# A nanobody interface on a Paraburkholderia AMP-binding protein

The starting design was a 115-residue nanobody (VHH), modelled against an AMP-binding protein from an unclassified Paraburkholderia. The target sequence may represent only one domain of that protein.

Target sequence: MSNLPWLSQYPAGVAADIDLEDYPSMAVMLEQAVARFGDRIAFHQFGVNLTYRELNEYSARLAAYFQKDLQLTPGDRIALMLPNSLQQPIAMFAALRAGLTVANVNPLYTSPELANLIKDSGARAIVVMEVSAATLQQALAHVAIEHVIVARVAEMQSFPKSILVDYVARKKKKLVPDWTIAGAITFRTAMTTRPAAEFTRPSW

Starting design: QVQLVESGGALVQPGGSLRLSCAASGFTLSGLPARWYRQAPGKEREWVAGMGGDGSYTSYEDSVKGRFTISRDDARNTVYLQMNSLKPEDTAVYYCNVGFRRDYWGQGTQVTVSS

This is the structural model for those sequences.
Amino acid sequence: MSNLPWLSQYPAGVAADIDLEDYPSMAVMLEQAVARFGDRIAFHQFGVNLTYRELNEYSARLAAYFQKDLQLTPGDRIALMLPNSLQQPIAMFAALRAGLTVANVNPLYTSPELANLIKDSGARAIVVMEVSAATLQQALAHVAIEHVIVARVAEMQSFPKSILVDYVARKKKKLVPDWTIAGAITFRTAMTTRPAAEFTRPSW
Amino acid sequence: QVQLVESGGALVQPGGSLRLSCAASGFTLSGLPARWYRQAPGKEREWVAGMGGDGSYTSYEDSVKGRFTISRDDARNTVYLQMNSLKPEDTAVYYCNVGFRRDYWGQGTQVTVSS
Repeated sequence: MSNLPWLSQYPAGVAADIDLEDYPSMAVMLEQAVARFGDRIAFHQFGVNLTYRELNEYSARLAAYFQKDLQLTPGDRIALMLPNSLQQPIAMFAALRAGLTVANVNPLYTSPELANLIKDSGARAIVVMEVSAATLQQALAHVAIEHVIVARVAEMQSFPKSILVDYVARKKKKLVPDWTIAGAITFRTAMTTRPAAEFTRPSW
Repeated sequence: QVQLVESGGALVQPGGSLRLSCAASGFTLSGLPARWYRQAPGKEREWVAGMGGDGSYTSYEDSVKGRFTISRDDARNTVYLQMNSLKPEDTAVYYCNVGFRRDYWGQGTQVTVSS
């Protein structure tokens, strides 16, 4: 509970008649919140709003990507190296909906610490914020992981503002060290290529 | 004025091939995810294929995988769907969909697969 800070953003009176049998209670709470509050803002960052409907839609799309494109199955482990961002709740809900076990990674981990976490956890996939992608690149010299998704700093912005935000973050603020990871897919691509209808609620 | 216009729909025989085009005008295609949907008579619209804004990743509905190929030419502001080994169940109106958060839709192009 205390490790899920986005829960404090649910409107008062979202009553969860939670079925804890086979489907994670947090995913059920999201689905119920969408039924009641769909167009309300669930999260906000840098002038971008994410409504409950959008959170439900994109987390289902990303869950379908995990299931169909990455062929992850319930109980598989996924690492999330995401600081406070709009991508974080989307990725968390997608992982929970797909029945995955989440390993949250401290965004300040060094390359050796990240390499050890990847090795020790047995994570099949990692979602990393772009500001930490160079750290991951260095870790991948020493460990392997099947799938890498990079959450770009500006990708939640619409064009052309996304280009400006990316330039400022990369060139002016130098928040994103240069990186290259073969086979990496952007978070935006992962959550927008497949529709939510391709998501299949898992059973345990 | 923002527009997506599909073209290339035709009547073809089973086993045939067809290439659909989706020309964007009034906005820049580059950087935006693109998708193809189809709708057969009396059925709901269903997703067929999608690709990321950088063109490096594509994904397909199972029944078309290996037969259909989505591609893009950002210099021509156009998305394509190459359809090979066409079957009668591929008969539908095909729609182009482009965007992130704000989506644009074309009006569709009819594909009919019949002997």

All structures and binding outcomes here were computed, and none was measured. Residues are numbered sequentially along each chain, without an antibody numbering scheme.

The nanobody sat across a patch of helices and loops, using all three complementarity-determining regions (CDRs) and part of its framework. CDR1 met the target's Arg188 and Thr192, while CDR2 reached its Tyr65, Asp69 and Arg194. In CDR3, Phe100 lay beside the target's Tyr58 and Met191, and Arg101 formed a salt bridge with the target's Glu54 and a hydrogen bond to the backbone of its Asn49. The framework residue Trp47 hydrogen-bonded to the backbone of the target's Thr193 and rested against its Arg194, Pro195 and Glu198.

Each trial changed one or two nanobody residues in the running best, which was initially the starting design, and was judged against it.

## The flanks of the site

Trial 1 changed Tyr57 to Trp in CDR2. The tyrosine had lain against the target's Tyr65, Asp69, Ile185, Thr189 and Thr193, with a hydrogen bond to Asp69. The predicted outcome for engagement of the target was a large loss. No reliable binding arrangement emerged, and the mutation was discarded. The wider indole ring may not have fitted among these neighbours.

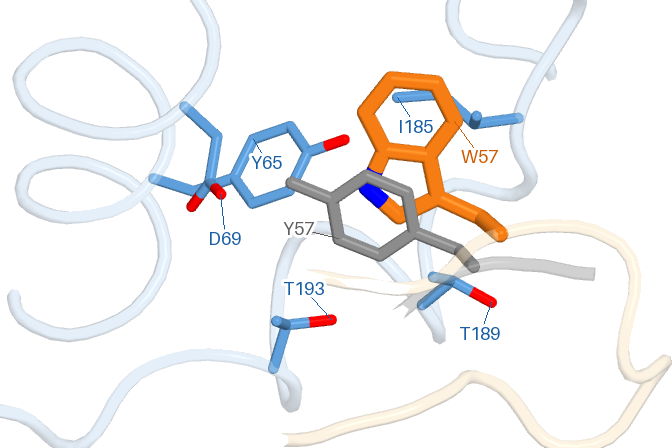
Tyr57 to Trp near the target's Tyr65, Asp69, Ile185, Thr189 and Thr193, with the old side chain gray, the new one orange and target residues blue. In every panel, a dashed line is a polar contact in that particular model; the text follows the consensus of the predictions, so the two can differ.

Trial 2 changed Gly31 to Glu and Leu32 to Glu in CDR1. The glycine backbone had hydrogen-bonded to the target's Arg188, which the leucine only grazed. The computed verdict on binding was a gain, and the double mutant became the running best. Glu31 kept the backbone bond, and Glu32 formed a salt bridge with Arg188. Negative charge beside the arginine probably helped, although the trial could not divide the credit between the mutations.

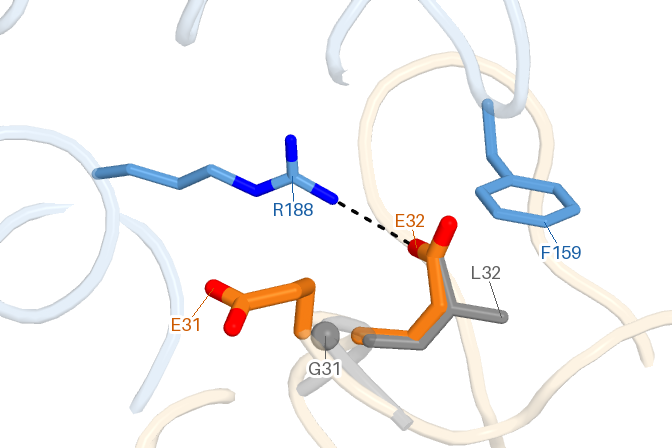
Gly31 to Glu and Leu32 to Glu beside the target's Phe159 and Arg188.

## The surface around the target's Thr192

Trial 3 changed Phe100 to Leu in CDR3. The phenyl ring had nestled among the target's Tyr58, Met156, Arg188, Met191 and Thr192. This mutation sharply reduced predicted binding and was dropped. The variant could not be placed on the target with confidence. Leucine is hydrophobic too, but its smaller, branched side chain probably could not replace a broad, flat ring.

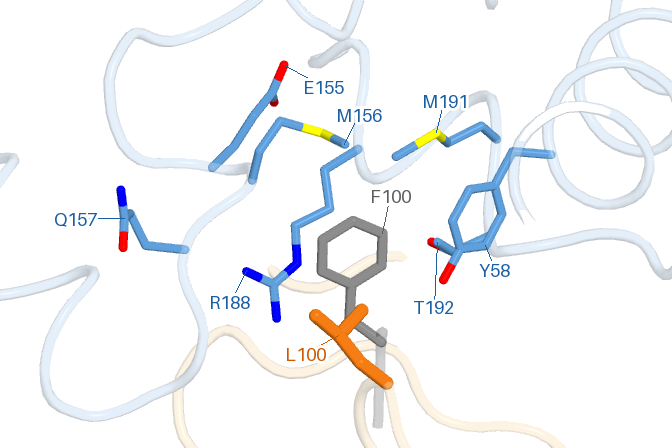
Phe100 to Leu, laid onto the earlier design's pose, among the target's Tyr58, Met156, Arg188, Met191 and Thr192.

Trial 4 changed Glu31 to Gly and Gly52 to Ser. Glu31 had bonded to the target's Arg188 through its backbone, and Gly52 had lightly brushed the target's Thr189 and Thr193. With this pair, modelled binding weakened, so neither mutation was kept. Gly31 made only faint contact with Arg188, Ser52 pressed against Thr189, and the nanobody's Ser59 lost its hydrogen bonds to the target's Asp69 and Arg194. The serine may have nudged CDR2, but removing the glutamate could also have been responsible.

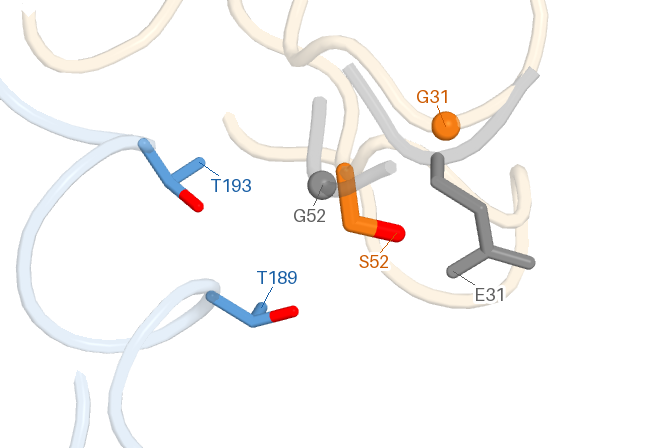
Gly52 to Ser, made together with Glu31 to Gly, near the target's Thr189 and Thr193.

Trial 5 changed Gly50 to Lys in CDR2, where the glycine had made slight contact with the target's Thr193. The expected result was a severe loss of binding, and glycine was retained. The variant had no well-defined position on the target. A long, charged side chain probably lacked room here. A glycine with few contacts can still matter by letting two surfaces approach closely.

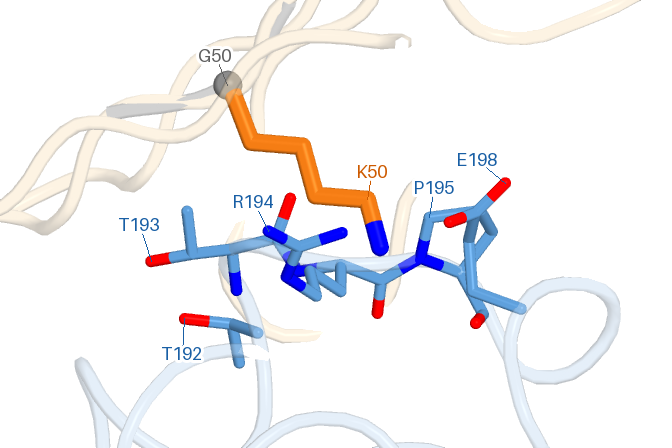
Gly50 to Lys, laid onto the earlier design's pose, near the target's Thr192, Thr193 and Arg194.

Trial 6 changed Pro33 to Trp in CDR1. The proline ring had rested on the target's Thr192. The binding prediction was a large loss, and the mutation was set aside. No dependable complex was obtained. Tryptophan both added bulk and removed proline's restraint on the backbone, and either could have disturbed the fit.

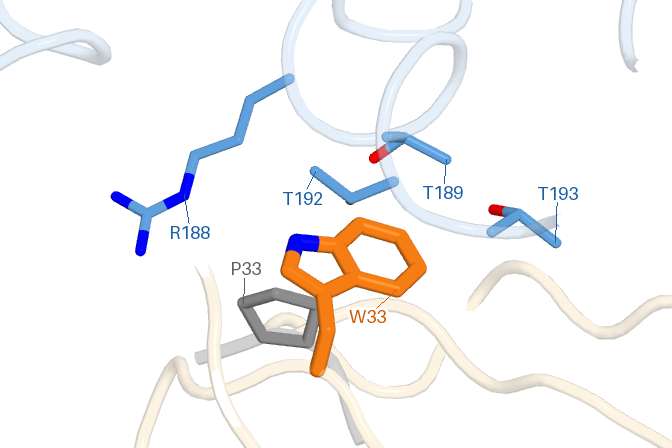
Pro33 to Trp beside the target's Arg188, Thr189, Thr192 and Thr193.

Trial 7 changed Thr28 to His and Gly52 to Leu. Thr28 had leaned on the target's Phe159, while Gly52 had skimmed its Thr189 and Thr193. Together the mutations greatly reduced computed binding, and both were discarded. The placement of the nanobody became uncertain. Crowding at position 52 would agree with trial 4, but the histidine could not be ruled out as the cause.

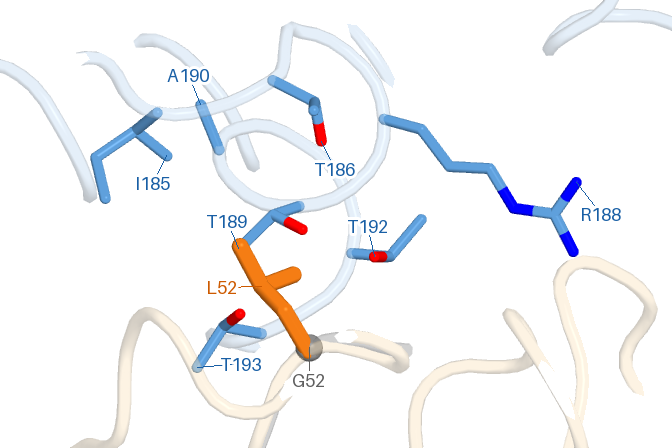
Gly52 to Leu, laid onto the earlier design's pose, near the target's Ile185, Thr189 and Thr193.

## The rim of the interface

Trial 8 changed Met51 to Leu and Tyr57 to Asn. Met51 had scarcely reached the target's Thr193, whereas Tyr57 had made broad contacts and a hydrogen bond to the target's Asp69. With these mutations, predicted binding held about steady, and the running best stood. Leu51 made no lasting contact. Asn57 hydrogen-bonded to the target's Tyr65 and Thr193 and touched its Thr189. Two hydrogen bonds disappeared elsewhere, from the nanobody's Arg35 to the target's Thr192 backbone and from its Ser59 to the target's Arg194. The gains and losses may have balanced, or the tyrosine may have contributed less than its contacts suggested.

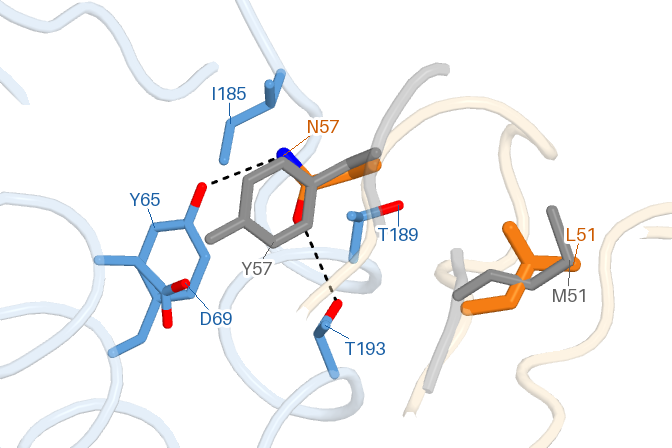
Tyr57 to Asn, made together with Met51 to Leu, near the target's Tyr65, Asp69, Thr189 and Thr193.

Trial 9 changed Glu32 to Phe, replacing the residue that formed a salt bridge with the target's Arg188. The modelled outcome was a loss of binding, so the glutamate stayed. Phe32 spread over the target's Ser158, Phe159, Ser162, Ile163 and Arg188, while the nanobody's Ser59 again lost its bonds to the target's Asp69 and Arg194. The extra contact apparently did not repay the lost polar interactions.

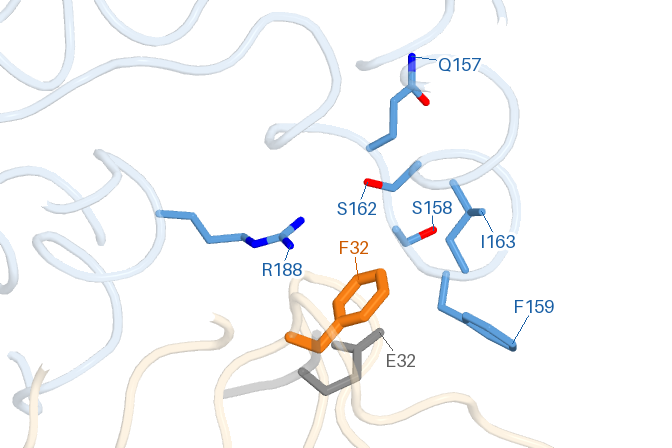
Glu32 to Phe beside the target's Ser158, Phe159, Ser162, Ile163 and Arg188.

## Around the target's Arg188 and Arg61

Trial 10 changed Phe100 to Trp, in the site lined by the target's Tyr58, Met156, Arg188, Met191 and Thr192. The computed verdict was a gain in binding, and this variant became the running best. Trp100 touched the same residues. The salt bridge to Arg188 passed from the nanobody's Glu32 to its Glu31, and its Ser59 no longer packed against the target's Arg194. The larger ring probably filled the site more completely, consistent with the order of preference: tryptophan, phenylalanine, then leucine.

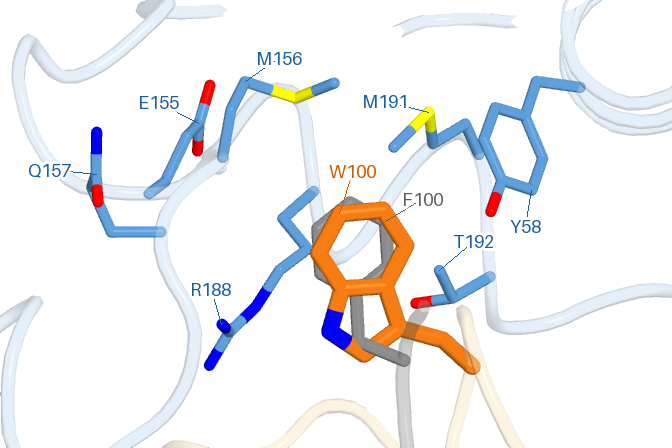
Phe100 to Trp among the target's Tyr58, Met156, Arg188, Met191 and Thr192.

Trial 11 repeated Glu31 to Gly and Gly52 to Ser, now alongside Trp100. Glu31 had held both a backbone hydrogen bond and a salt bridge to the target's Arg188, and Gly52 had just reached its Thr189 and Thr193. The pair again reduced predicted binding and was dropped. Gly31 preserved the backbone bond but could not form the salt bridge, and Ser52 lay against Thr189. Lost charge pairing and crowding were both plausible explanations.

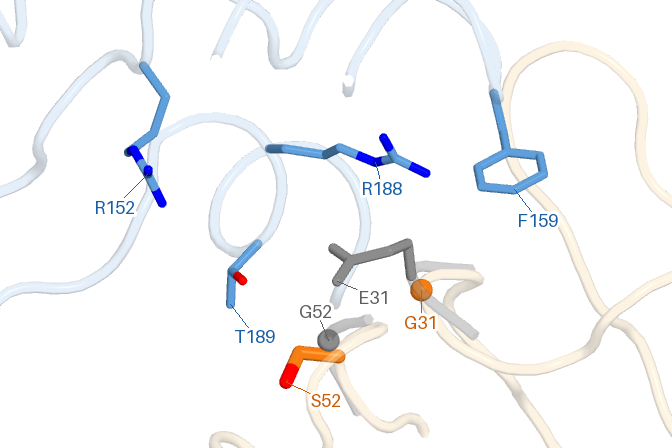
Glu31 to Gly and Gly52 to Ser near the target's Arg188 and Thr189.

Trial 12 changed Asp103 to Glu in CDR3. The aspartate had made no persistent contact with the target. With this mutation, modelled binding improved, giving a new running best. Glu103 formed a salt bridge with the target's Arg61, although the bridge between the nanobody's Glu31 and the target's Arg188 was lost. One extra methylene group probably brought the same charge within reach of a partner. It may also have offset repulsion between Arg61 and the nanobody's Arg35.

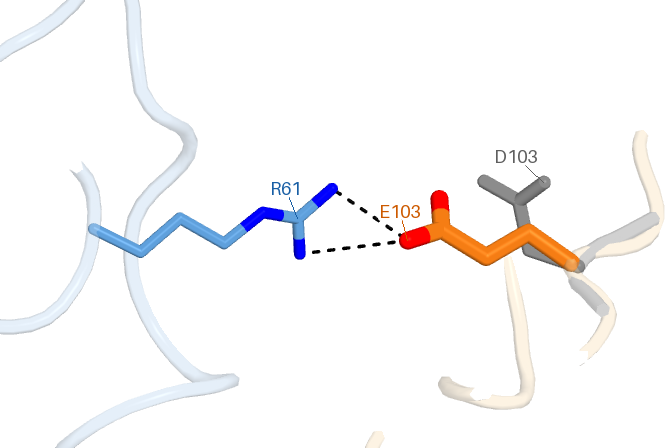
Asp103 to Glu beside the target's Arg61.

## From the target's Thr192 to its Asp69

Trial 13 changed Pro33 to Ser, replacing the ring that sat against the target's Thr192. The predicted outcome for binding was a loss, and proline was retained. Ser33 did form a hydrogen bond to Thr192. Since both a small polar residue and a large aromatic one fared worse here, proline's compact, rigid shape was probably what suited the position.

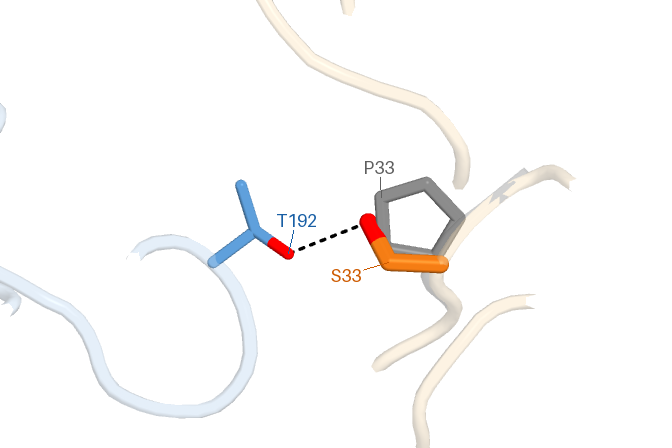
Pro33 to Ser beside the target's Thr192.

Trial 14 changed Tyr57 to Ala, removing the side chain that had spanned the target's Tyr65, Asp69, Ile185, Thr189 and Thr193. The binding prediction was essentially unchanged, and the running best kept its tyrosine. Ala57 touched only Ile185. The nanobody's Ser59 exchanged its hydrogen bond to the target's Arg194 for a packing contact, and the backbone of its Tyr60 gained a bond to that arginine. Position 57 thus seemed to tolerate smaller residues, perhaps because its neighbours could adjust.

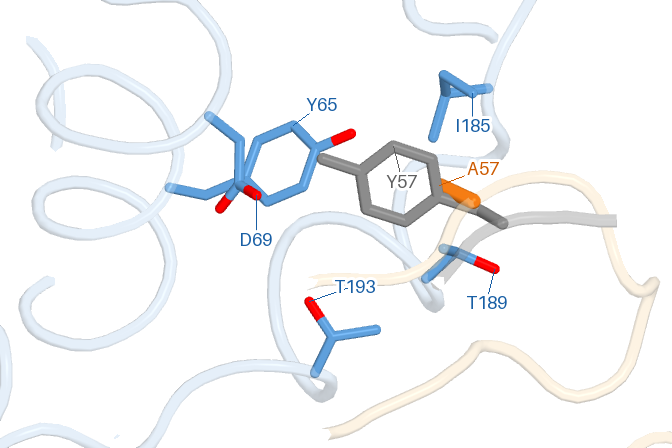
Tyr57 to Ala near the target's Tyr65, Asp69, Ile185, Thr189 and Thr193.

Trial 15 changed Arg35 to Phe. The arginine had hydrogen-bonded to the backbone of the target's Thr192 while lying close to the like charge of the target's Arg61. This mutation sharply reduced expected binding and was discarded. Phe35 rested against the target's Thr192 and Thr193 but could not supply the hydrogen bond, and the nanobody's Trp47 lost its bond to the Thr193 backbone. Losing both bonds, perhaps with some crowding from the ring, evidently outweighed any relief of repulsion.

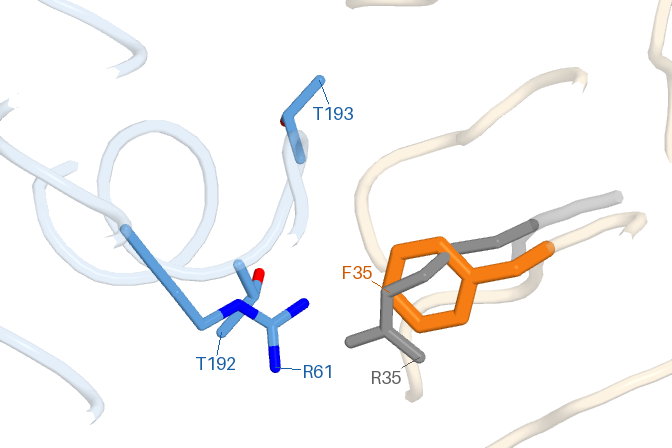
Arg35 to Phe near the target's Arg61, Thr192 and Thr193.

Trial 16 changed Ser59 to Leu and Glu103 to Asn. Ser59 had hydrogen-bonded to the target's Asp69 and Arg194, and Glu103 had paired with its Arg61. With these mutations, predicted binding weakened greatly, and neither was kept. No convincing binding mode remained. Leucine lacks the hydroxyl and asparagine lacks the charge, so either or both could have contributed.

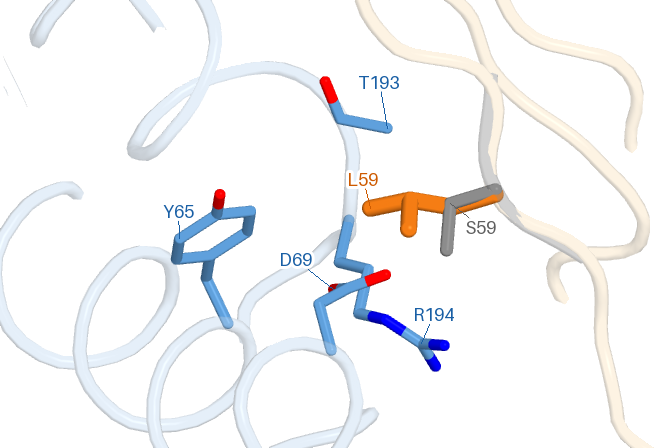
Ser59 to Leu, laid onto the earlier design's pose, near the target's Tyr65, Asp69, Thr193 and Arg194.

## The assembled interface

The best design overall came from trial 12 and carried Gly31 to Glu, Leu32 to Glu, Phe100 to Trp and Asp103 to Glu.

Final design: QVQLVESGGALVQPGGSLRLSCAASGFTLSEEPARWYRQAPGKEREWVAGMGGDGSYTSYEDSVKGRFTISRDDARNTVYLQMNSLKPEDTAVYYCNVGWRREYWGQGTQVTVSS

Its interface was modelled with confidence, and its predicted binding was far better than that of the starting design. The backbone of its Trp100 also hydrogen-bonded to the target's Tyr58. Like charges remained close in two places: the nanobody's Arg35 near the target's Arg61, and its Lys65 near the target's Arg194.

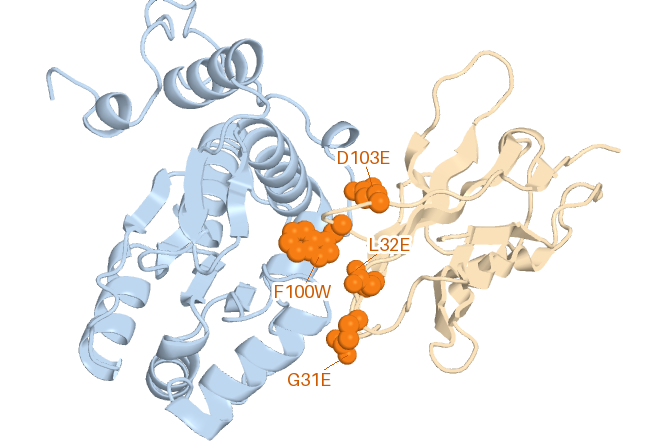
The final complex, with the target pale blue, the nanobody pale orange and the side chains that differ from the start shown as orange spheres.

## What this target wants from a binder

The predictions favored a large aromatic residue at binder position 100, preferably tryptophan, and a glutamate at 103 to reach the target's Arg61. They also favored glutamates at 31 and 32 near the target's Arg188, although neither kept a salt bridge in the final model. Along the target's Thr192 and Thr193, they favored proline at binder position 33, arginine at 35 and glycine at 50. Gly52 and Ser59 appeared worth preserving in the binder, but were changed only in double mutants. Its Trp47 and Arg101 made substantial contacts and were never tested.

The predictions argued against bulk at binder positions 33, 50 and 57, and possibly 52, though 57 accepted smaller residues. They also disfavored leucine at 100, serine at 33, and trading the charged side chains at 32 and 35 for phenylalanine.